Researcher: This site on a putative bacterial restriction endonuclease domain-containing protein mixes small nonpolar residues and exposed backbone with charges of both signs. How does a nanobody cover the former while accommodating the latter?

Target: MTLKTQPQYGFEDYLAAERAGCDVKHEYVNGEVFAMTGASFTHNLIVLNLGSELRARLKGTPCHVLPSDMRVRIEAANAGKYPDLVALCEAPRFHDDRQDVLLNPALIVEVLSASTEAYDRGGKFATYRRLPSLEEYVLVSQHRPLVEVFTRQPDGRWILSETEGLDAEVAFASLGCRVAMREIYDKVDFEQGERGED

Starting nanobody: QVQLVESGGGLVQAGGSLRLSCAASGFTEIIVKMHWYRQAPGKEREWVAAINFVLERTHYADSVKGRFTISRDNAKNTVYLQMNSLKPEDTAVYYCNVRTFSSRGYDGGYWGQGTQVTVSS

Modelled complex:
């Protein structure tokens, strides 16, 4: 059983602690702080592959793509997160002049792991939907060539588009580009070791 | 055949207004975004505004936010840039850029030939 030791621990308290230097990064949700685990080799490879493909396609546009060290504040959810990738197509808005806390991402990517998948699909997405700027939320499987894109509609609904297979391309309407699944999964070994029991 | 035609440029006094048009034709793919860029003499091309046709959202550079408005004619593939409170710094050739999902890289997509806007003091 976990007891809260600081029931009035605000976002500014969390941010001060994160800025002071930590052994690990933490996420913040409404007074609670959660340590983040390190990412696998496959996770890091997918993040870099996708980030690189987006970077190449976005060059010459106003859009930026940023890696997982970019902290995001979701004010309406009283939360601070480190998405695996973020992108935005307007001037960045920051929490303060240090420019290390982004407020207006248009696209967020989470690369799924077994330990975080339920949260990434549920509570984390619910938190991110509270960002007025968010246009797309992207889930990338590590276990098979599958990318799911949730796209915010003009009427406020969210539509899921699923792309499966290495011969397909995934579209990112918010960014105005398409990325080949083969590029996202370049050099990825899909759990053949874990699934090799067959 | 894909064509982009900009129009509506001209000479205007500071504080005045102009409305630019970009008419797109010949596209077989869905147009995802249309952008306005501008290039002043001796300077690099800079992004001004965008409209996302799929998500129905508009975006602006900080230098023009509140003064410029991008819009579309839903019945046509035509985008407008309403430019109000014009300043001498807005003097440039304005280019329309169209992106589809197949567009790639820097300078990607389809470009018009540009229309000159000159703002005098």
């Amino acid at each position: 059983m976990t007891l809260k030791t600081q029931p009035q621990y605000g976002f500014e308290d969390y941010l001060a602690a994160e800025r002071a230097g930590c052994d690990v990064k933490h996420e913040y949700v409404n007074g609670e702080v959660f340590a983040m685990t390190g990412a696998s080799f496959t996770h890091n490879l997918i993040v870099l592959n996708l980030g690189s493909e987006l970077r190449a396609r976005l060059k010459g546009t106003p859009c930026h793509v940023l890696p997982s060290d970019m902290r995001v504040r979701i004010e309406a959810a009283n939360a601070g997160k480190y998405p695996d990738l973020v992108a935005l197509c307007e001037a960045p808005r920051f929490h303060d002049d240090r420019q290390d806390v982004l407020l207006n991402p248009a696209l967020i990517v989470e690369v799924l792991s077994a330990s975080t998948e339920a949260y990434d699909r549920g509570g984390k997405f619910a938190t991110y939907r509270r960002l007025p700027s968010l246009e797309e939320y992207v889930l990338v499987s590590q276990h098979r060539p599958l990318v799911e894109v949730f796209t915010r509609q003009p009427d406020g609904r969210w539509i899921l588009s699923e792309t499966e297979g290495l011969d397909a391309e995934v579209a990112f309407a918010s960014l105005g580009c398409r990325v080949a699944m083969r590029e996202i999964y370049d050099k990825v070994d899909f759990e053949q070791g874990e699934r090799g029991e067959d | 055949q894909v064509q982009l035609v900009e129009s509506g440029g001209g000479l205007v006094q500071a504080g005045g207004s102009l409305r630019l048009s970009c008419a797109a034709s010949g596209f077989t793919e869905i147009i995802v975004k249309m952008h306005w860029y501008r290039q002043a003499p001796g300077k690099e091309r800079e992004w001004v505004a965008a409209i996302n046709f799929v998500l129905e959202r508009t975006h602006y550079a900080d230098s023009v936010k509140g003064r410029f408005t991008i819009s579309r004619d839903n019945a046509k593939n035509t985008v407008y840039l309403q430019m109000n409170s014009l300043k001498p710094e807005d003097t440039a050739v304005y280019y329309c850029n169209v992106r589809t999902f197949s567009s790639r890289g820097y300078d990607g997509g389809y470009w018009g030939q540009g229309t000159q806007v000159t703002v005098s003091s």

Modeller: Structures and binding effects here are model predictions, and experiments might disagree. Numbering runs sequentially along each chain, without an antibody scheme. All mutations are in the binder, and each candidate is compared with the incumbent, the best design so far.

Researcher: Binder L55, in CDR2, rests against target E135, A173 and S174. Weaker or stronger with L55F?

Modeller: Much weaker, by prediction. No reliable binding arrangement emerges, perhaps because a rigid ring fits poorly where leucine sits.

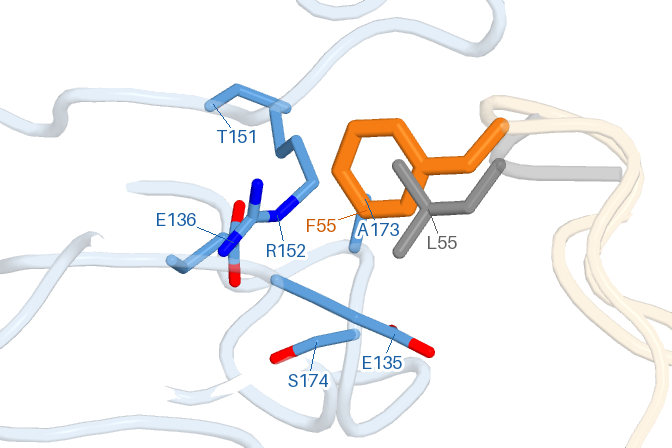
L55F near target E135, A173 and S174, with the old side chain gray, the new one orange and target residues blue. Only one of the repeated predictions is pictured each time, with dashes for its possible hydrogen bonds; a bond that most other predictions lack is treated as absent in the text.

Researcher: Does affinity improve with L55R plus Y106H, which replaces a CDR3 tyrosine lying against target K59?

Modeller: No, predicted affinity drops sharply, and the binder's placement is uncertain. Arginine may suit leucine's spot badly, but the mutations cannot be separated.

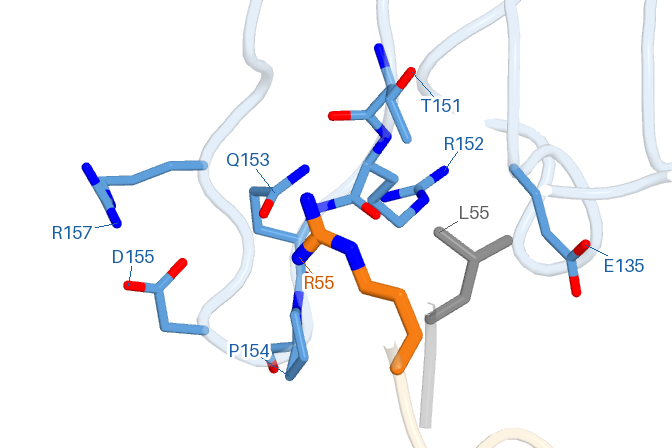
L55R overlaid on the incumbent's pose, near target E135 and R152.

Researcher: In CDR3, binder R99 hydrogen-bonds to target R57's backbone and touches target T61. True or false: R99F changes binding very little.

Modeller: False; predicted binding deteriorates greatly, with no dependable pose. Phenylalanine may bring bulk to a polar spot without offering a hydrogen bond.

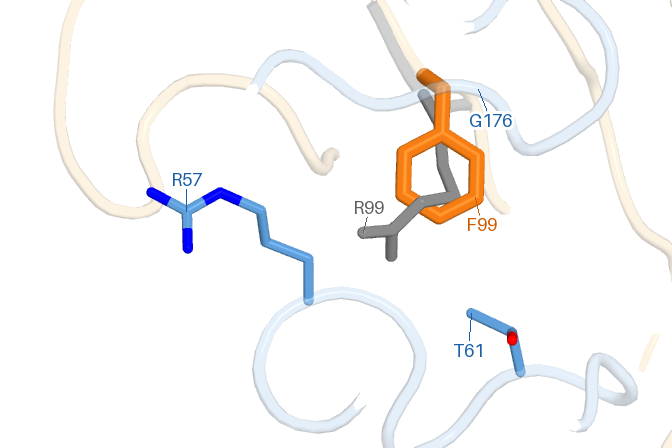
R99F overlaid on the incumbent's pose, near target R57 and T61.

Researcher: Binder H59, in CDR2, touches and hydrogen-bonds to target E90, while R104, in CDR3, sits near the similarly charged target R57. Weaker or stronger with H59Q and R104I?

Modeller: Far weaker in the model, which cannot place the binder convincingly. Disturbing the histidine might outweigh any relief of repulsion, though neither mutation is isolated.

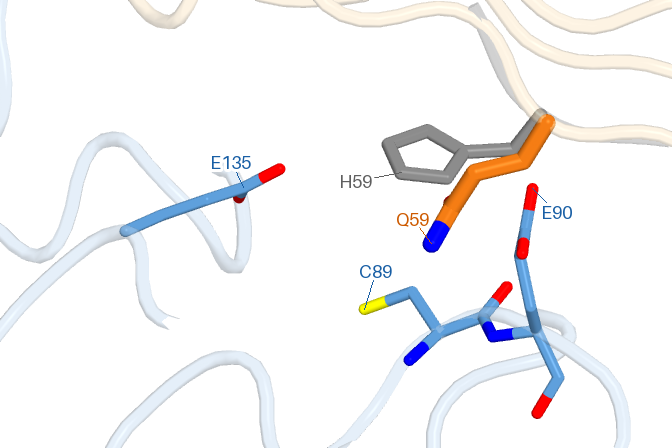
H59Q overlaid on the incumbent's pose, near target E90 and E135.

Researcher: Binder D107, in CDR3, has no consistent target contact. Does D107N improve affinity?

Modeller: No, computed affinity drops. Asparagine only grazes target K59, which explains little; the lost negative charge may have complemented this basic region.

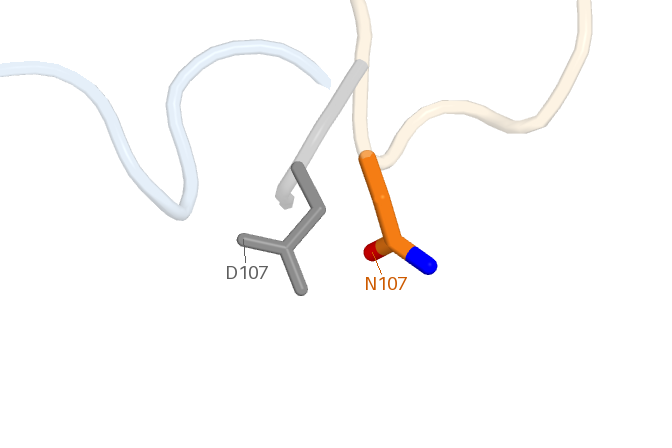
D107N, with no target residue close enough to draw.

Researcher: True or false: L55W with Y106A, replacing the leucine beside target A173 and the tyrosine on target K59, changes binding very little.

Modeller: False; modelled binding deteriorates badly, without a credible pose. Tryptophan may crowd position 55, although alanine could contribute too.

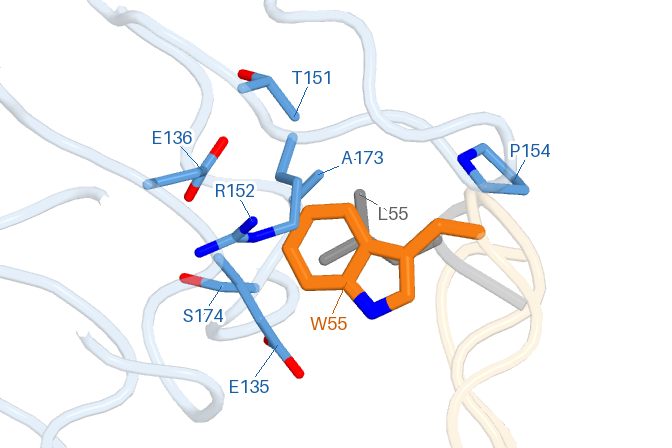
L55W overlaid on the incumbent's pose, near target E135, A173 and S174.

Researcher: Binder R57, in CDR2, forms a salt bridge with target E135 but lies near target R152. Binder S102, in CDR3, brushes target R178. Weaker or stronger with R57E and S102W?

Modeller: Predicted to be much weaker, with no settled placement. Glutamate would turn the salt bridge into repulsion, a plausible cause, but tryptophan's share is unknown.

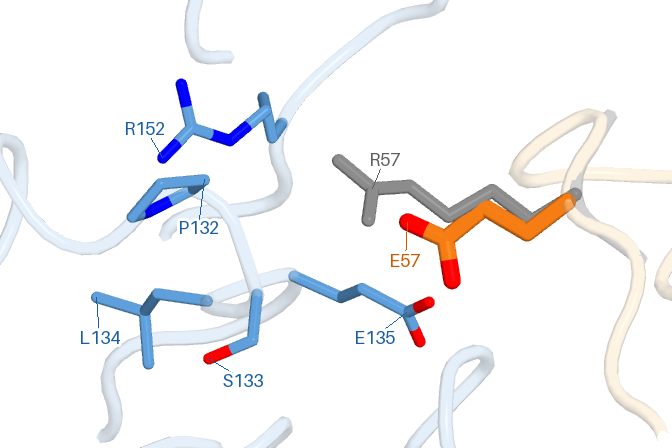
R57E overlaid on the incumbent's pose, near target E135 and R152.

Researcher: Binder F101, in CDR3, covers target A171, A173, C177 and R178. Does affinity improve with F101Y plus L55Y, at the leucine beside target E135?

Modeller: No, expected affinity falls steeply and the pose is unreliable. Another ring at 55 is suspect, so this says little about tyrosine at 101.

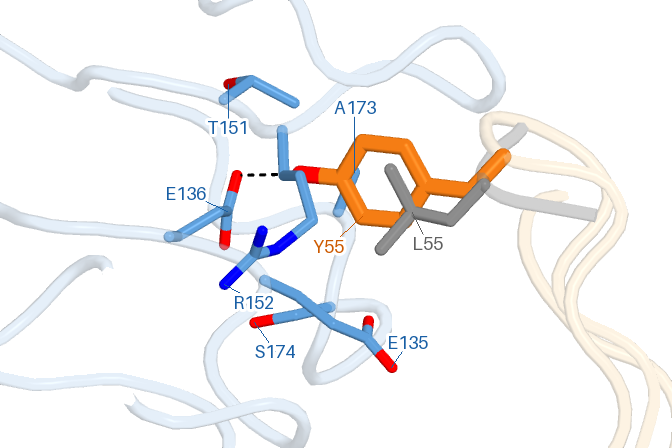
L55Y near target E135, A173 and S174.

Researcher: True or false: H59N, at the histidine bonded to target E90, changes binding very little.

Modeller: False; predicted binding deteriorates greatly. Yet asparagine still touches and hydrogen-bonds to target E90, so the contacts do not explain the loss.

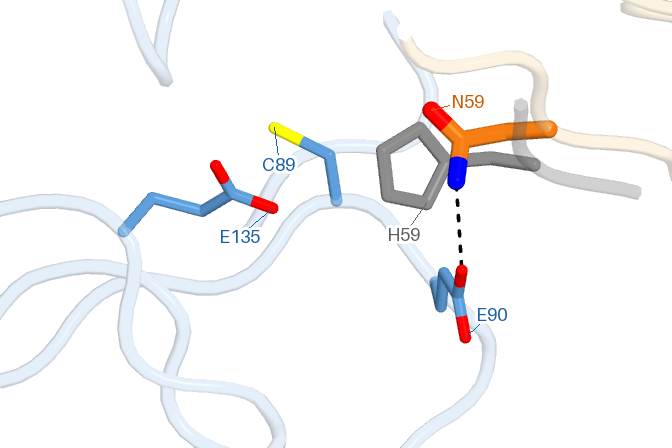
H59N near target C89, E90 and E135.

Researcher: Weaker or stronger with L55P and R99G, removing the leucine on target A173 and the arginine bonded to target R57's backbone?

Modeller: Far weaker, the model predicts, with no trustworthy pose. Proline may distort CDR2; glycine's own effect is unresolved.

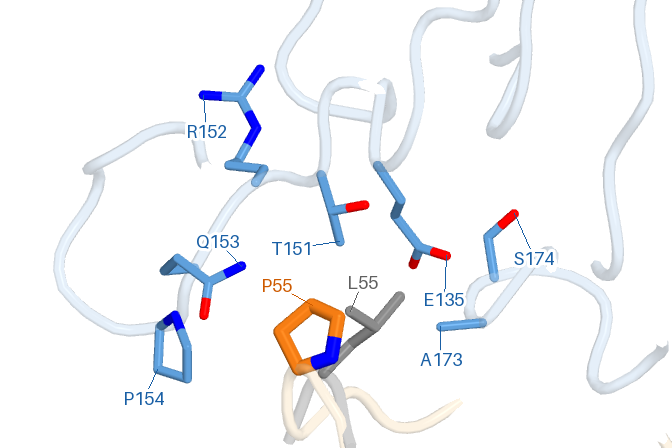
L55P overlaid on the incumbent's pose, near target E135, A173 and S174.

Researcher: Does R99E, reversing the charge beside target R57 and T61, improve affinity?

Modeller: No, computed affinity drops heavily and placement becomes uncertain. Glutamate cannot donate arginine's hydrogen bond and may be repelled by backbone carbonyl oxygens.

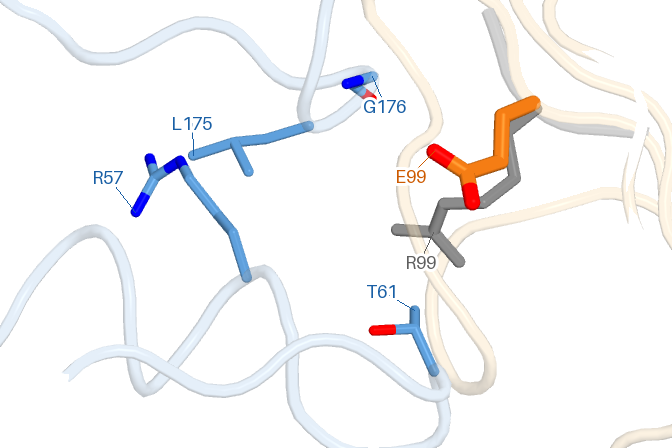
R99E overlaid on the incumbent's pose, near target R57 and T61.

Researcher: True or false: L55Y alone, against target E135, A173 and S174, changes binding very little.

Modeller: False; modelled binding deteriorates severely, again without a reliable pose. This mutation suffices to explain its earlier pairing's result, and suggests that rings fit badly here.

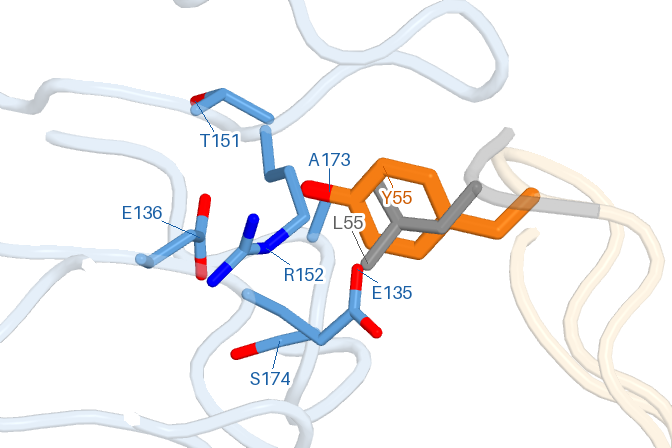
L55Y near target E135, R152 and A173.

Researcher: Binder Y106 lies against target K59. Weaker or stronger with Y106Q?

Modeller: Stronger, by prediction, making this the incumbent. Glutamine keeps that contact, and binder K33 now touches target G176. A flexible polar side chain may suit the lysine's surroundings better.

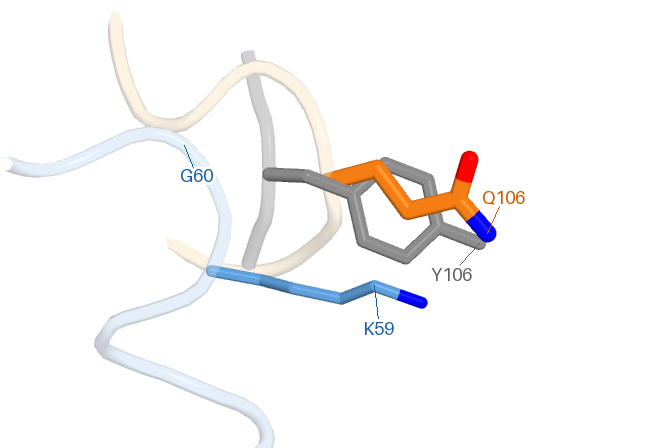
Y106Q near target K59 and G60.

Researcher: In CDR1, binder K33 also hydrogen-bonds to target S174's backbone. Does affinity improve with K33L plus R99E, beside target R57 and T61?

Modeller: No, predicted affinity drops sharply, with no convincing placement. Both side chains lose their hydrogen-bond donors, but R99E was already damaging alone, so K33L's effect is unclear.

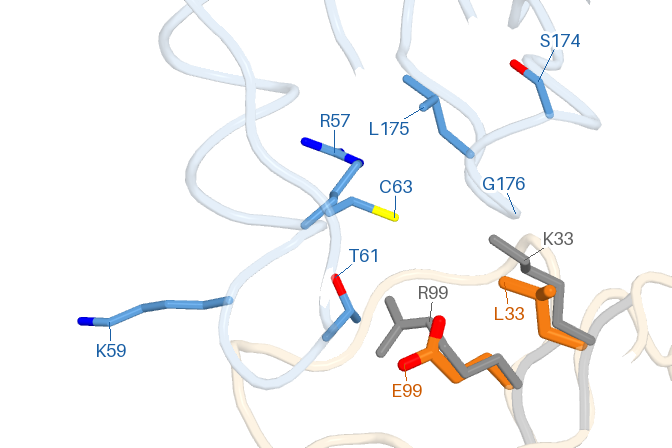
K33L and R99E overlaid on the incumbent's pose, near target R57, T61 and S174.

Researcher: Binder R99 bonds to target R57's backbone, and binder R104 presses against that same positive residue. True or false: R99G with R104T changes binding very little.

Modeller: False; predicted binding improves, and both mutations join the incumbent. Glycine makes no lasting contact, while threonine meets target C177. Binder Y106's replacement, Q106, gains a backbone-to-backbone hydrogen bond with target K59, as does binder F101 with target R178. Binder E29 forms a salt bridge with that arginine, and binder K33 leaves target G176. Less repulsion and bulk may let CDR3 settle closer, though neither mutation earns the credit alone.

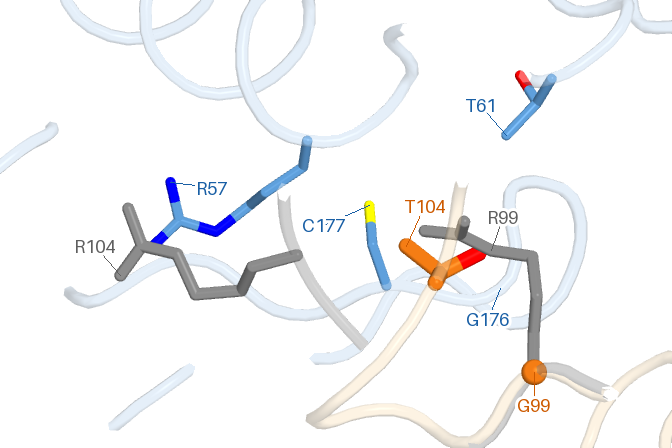
R104T and R99G near target R57, T61 and C177, with the old binder overlaid on the new pose.

Researcher: Weaker or stronger with L55I and F101M, replacing the leucine on target E135, A173 and S174 and the ring over target A171, C177 and R178?

Modeller: Much weaker in the model, with no dependable pose. Isoleucine branches closer to the backbone and methionine lacks a flat face; either could spoil the fit.

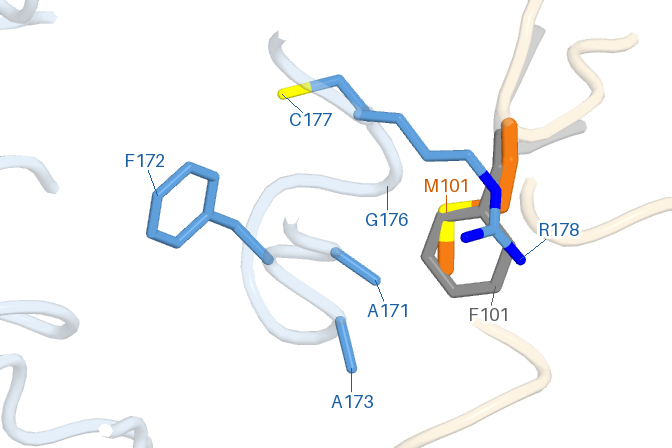
F101M near target A171, A173, C177 and R178.

Researcher: Binder V54, in CDR2, touches target A173, as does F101. Does V54I with F101Y improve affinity?

Modeller: Yes, predicted affinity improves, and the incumbent takes both. Isoleucine stays on target A173. Tyrosine keeps phenylalanine's contacts and adds target G176, although binder E29 loses its salt bridge. Slightly larger side chains may cover this patch better, but their contributions are inseparable.

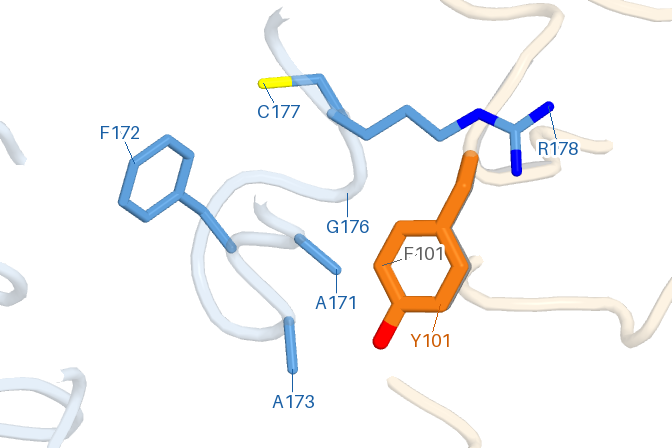
F101Y near target A171, A173, G176, C177 and R178.

Researcher: Binder G99 has no stable contact, and S102 only skims target R178. True or false: G99R with S102D changes binding very little.

Modeller: False; computed binding improves, and both are kept. The restored arginine touches target T61. Aspartate lies against target R178 and forms a salt bridge, despite the negative target E169 nearby. Binder K33 gains contact with target L175 and binder T104 with target R57 and C177, while binder Q106 leaves target G60. The charge pairing plausibly helps, but is not isolated.

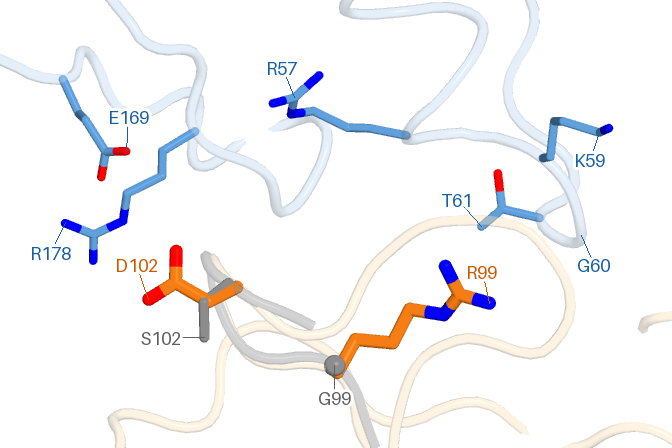
S102D and G99R near target T61, E169 and R178.

Researcher: Which design comes out best overall?

Modeller: That one, carrying V54I, F101Y, S102D, R104T and Y106Q, with R99 restored. It is predicted to bind far better than the start, with a confidently modelled interface.

Final nanobody: QVQLVESGGGLVQAGGSLRLSCAASGFTEIIVKMHWYRQAPGKEREWVAAINFILERTHYADSVKGRFTISRDNAKNTVYLQMNSLKPEDTAVYYCNVRTYDSTGQDGGYWGQGTQVTVSS

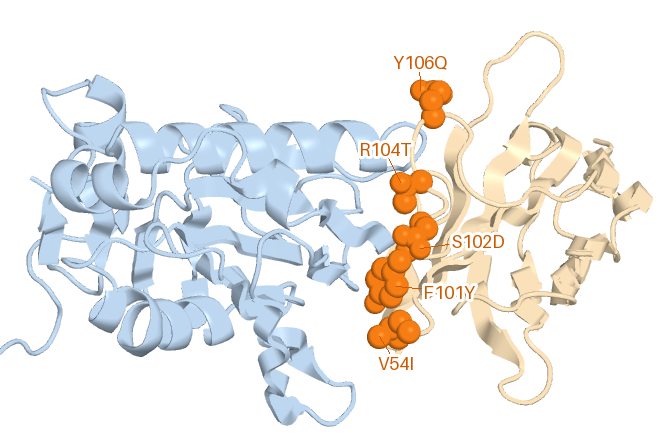
The final complex, with the target pale blue, the binder pale orange and side chains differing from the start as orange spheres.

Researcher: What does this target want from a binder?

Modeller: The predictions favor nonpolar coverage around target A173, from binder L55, I54 and an aromatic ring at 101, whose backbone bonds to target R178. Around that, they favor complementary polar groups: binder R57 with target E135, binder H59 with target E90, and an acid at binder 102 with target R178. Binder K33, N52 and Y37 hydrogen-bond to the target's backbone, though none is tested alone.

In CDR3, the preferred combination has small, neutral threonine at 104, glutamine at 106 and aspartate retained at 107. Position 99 accommodates arginine or, alongside T104, glycine. The predictions argue against rings at 55, phenylalanine or glutamate at 99, and asparagine at 59 or 107. More tentatively, they discourage placing like charges against target E135 or target R57.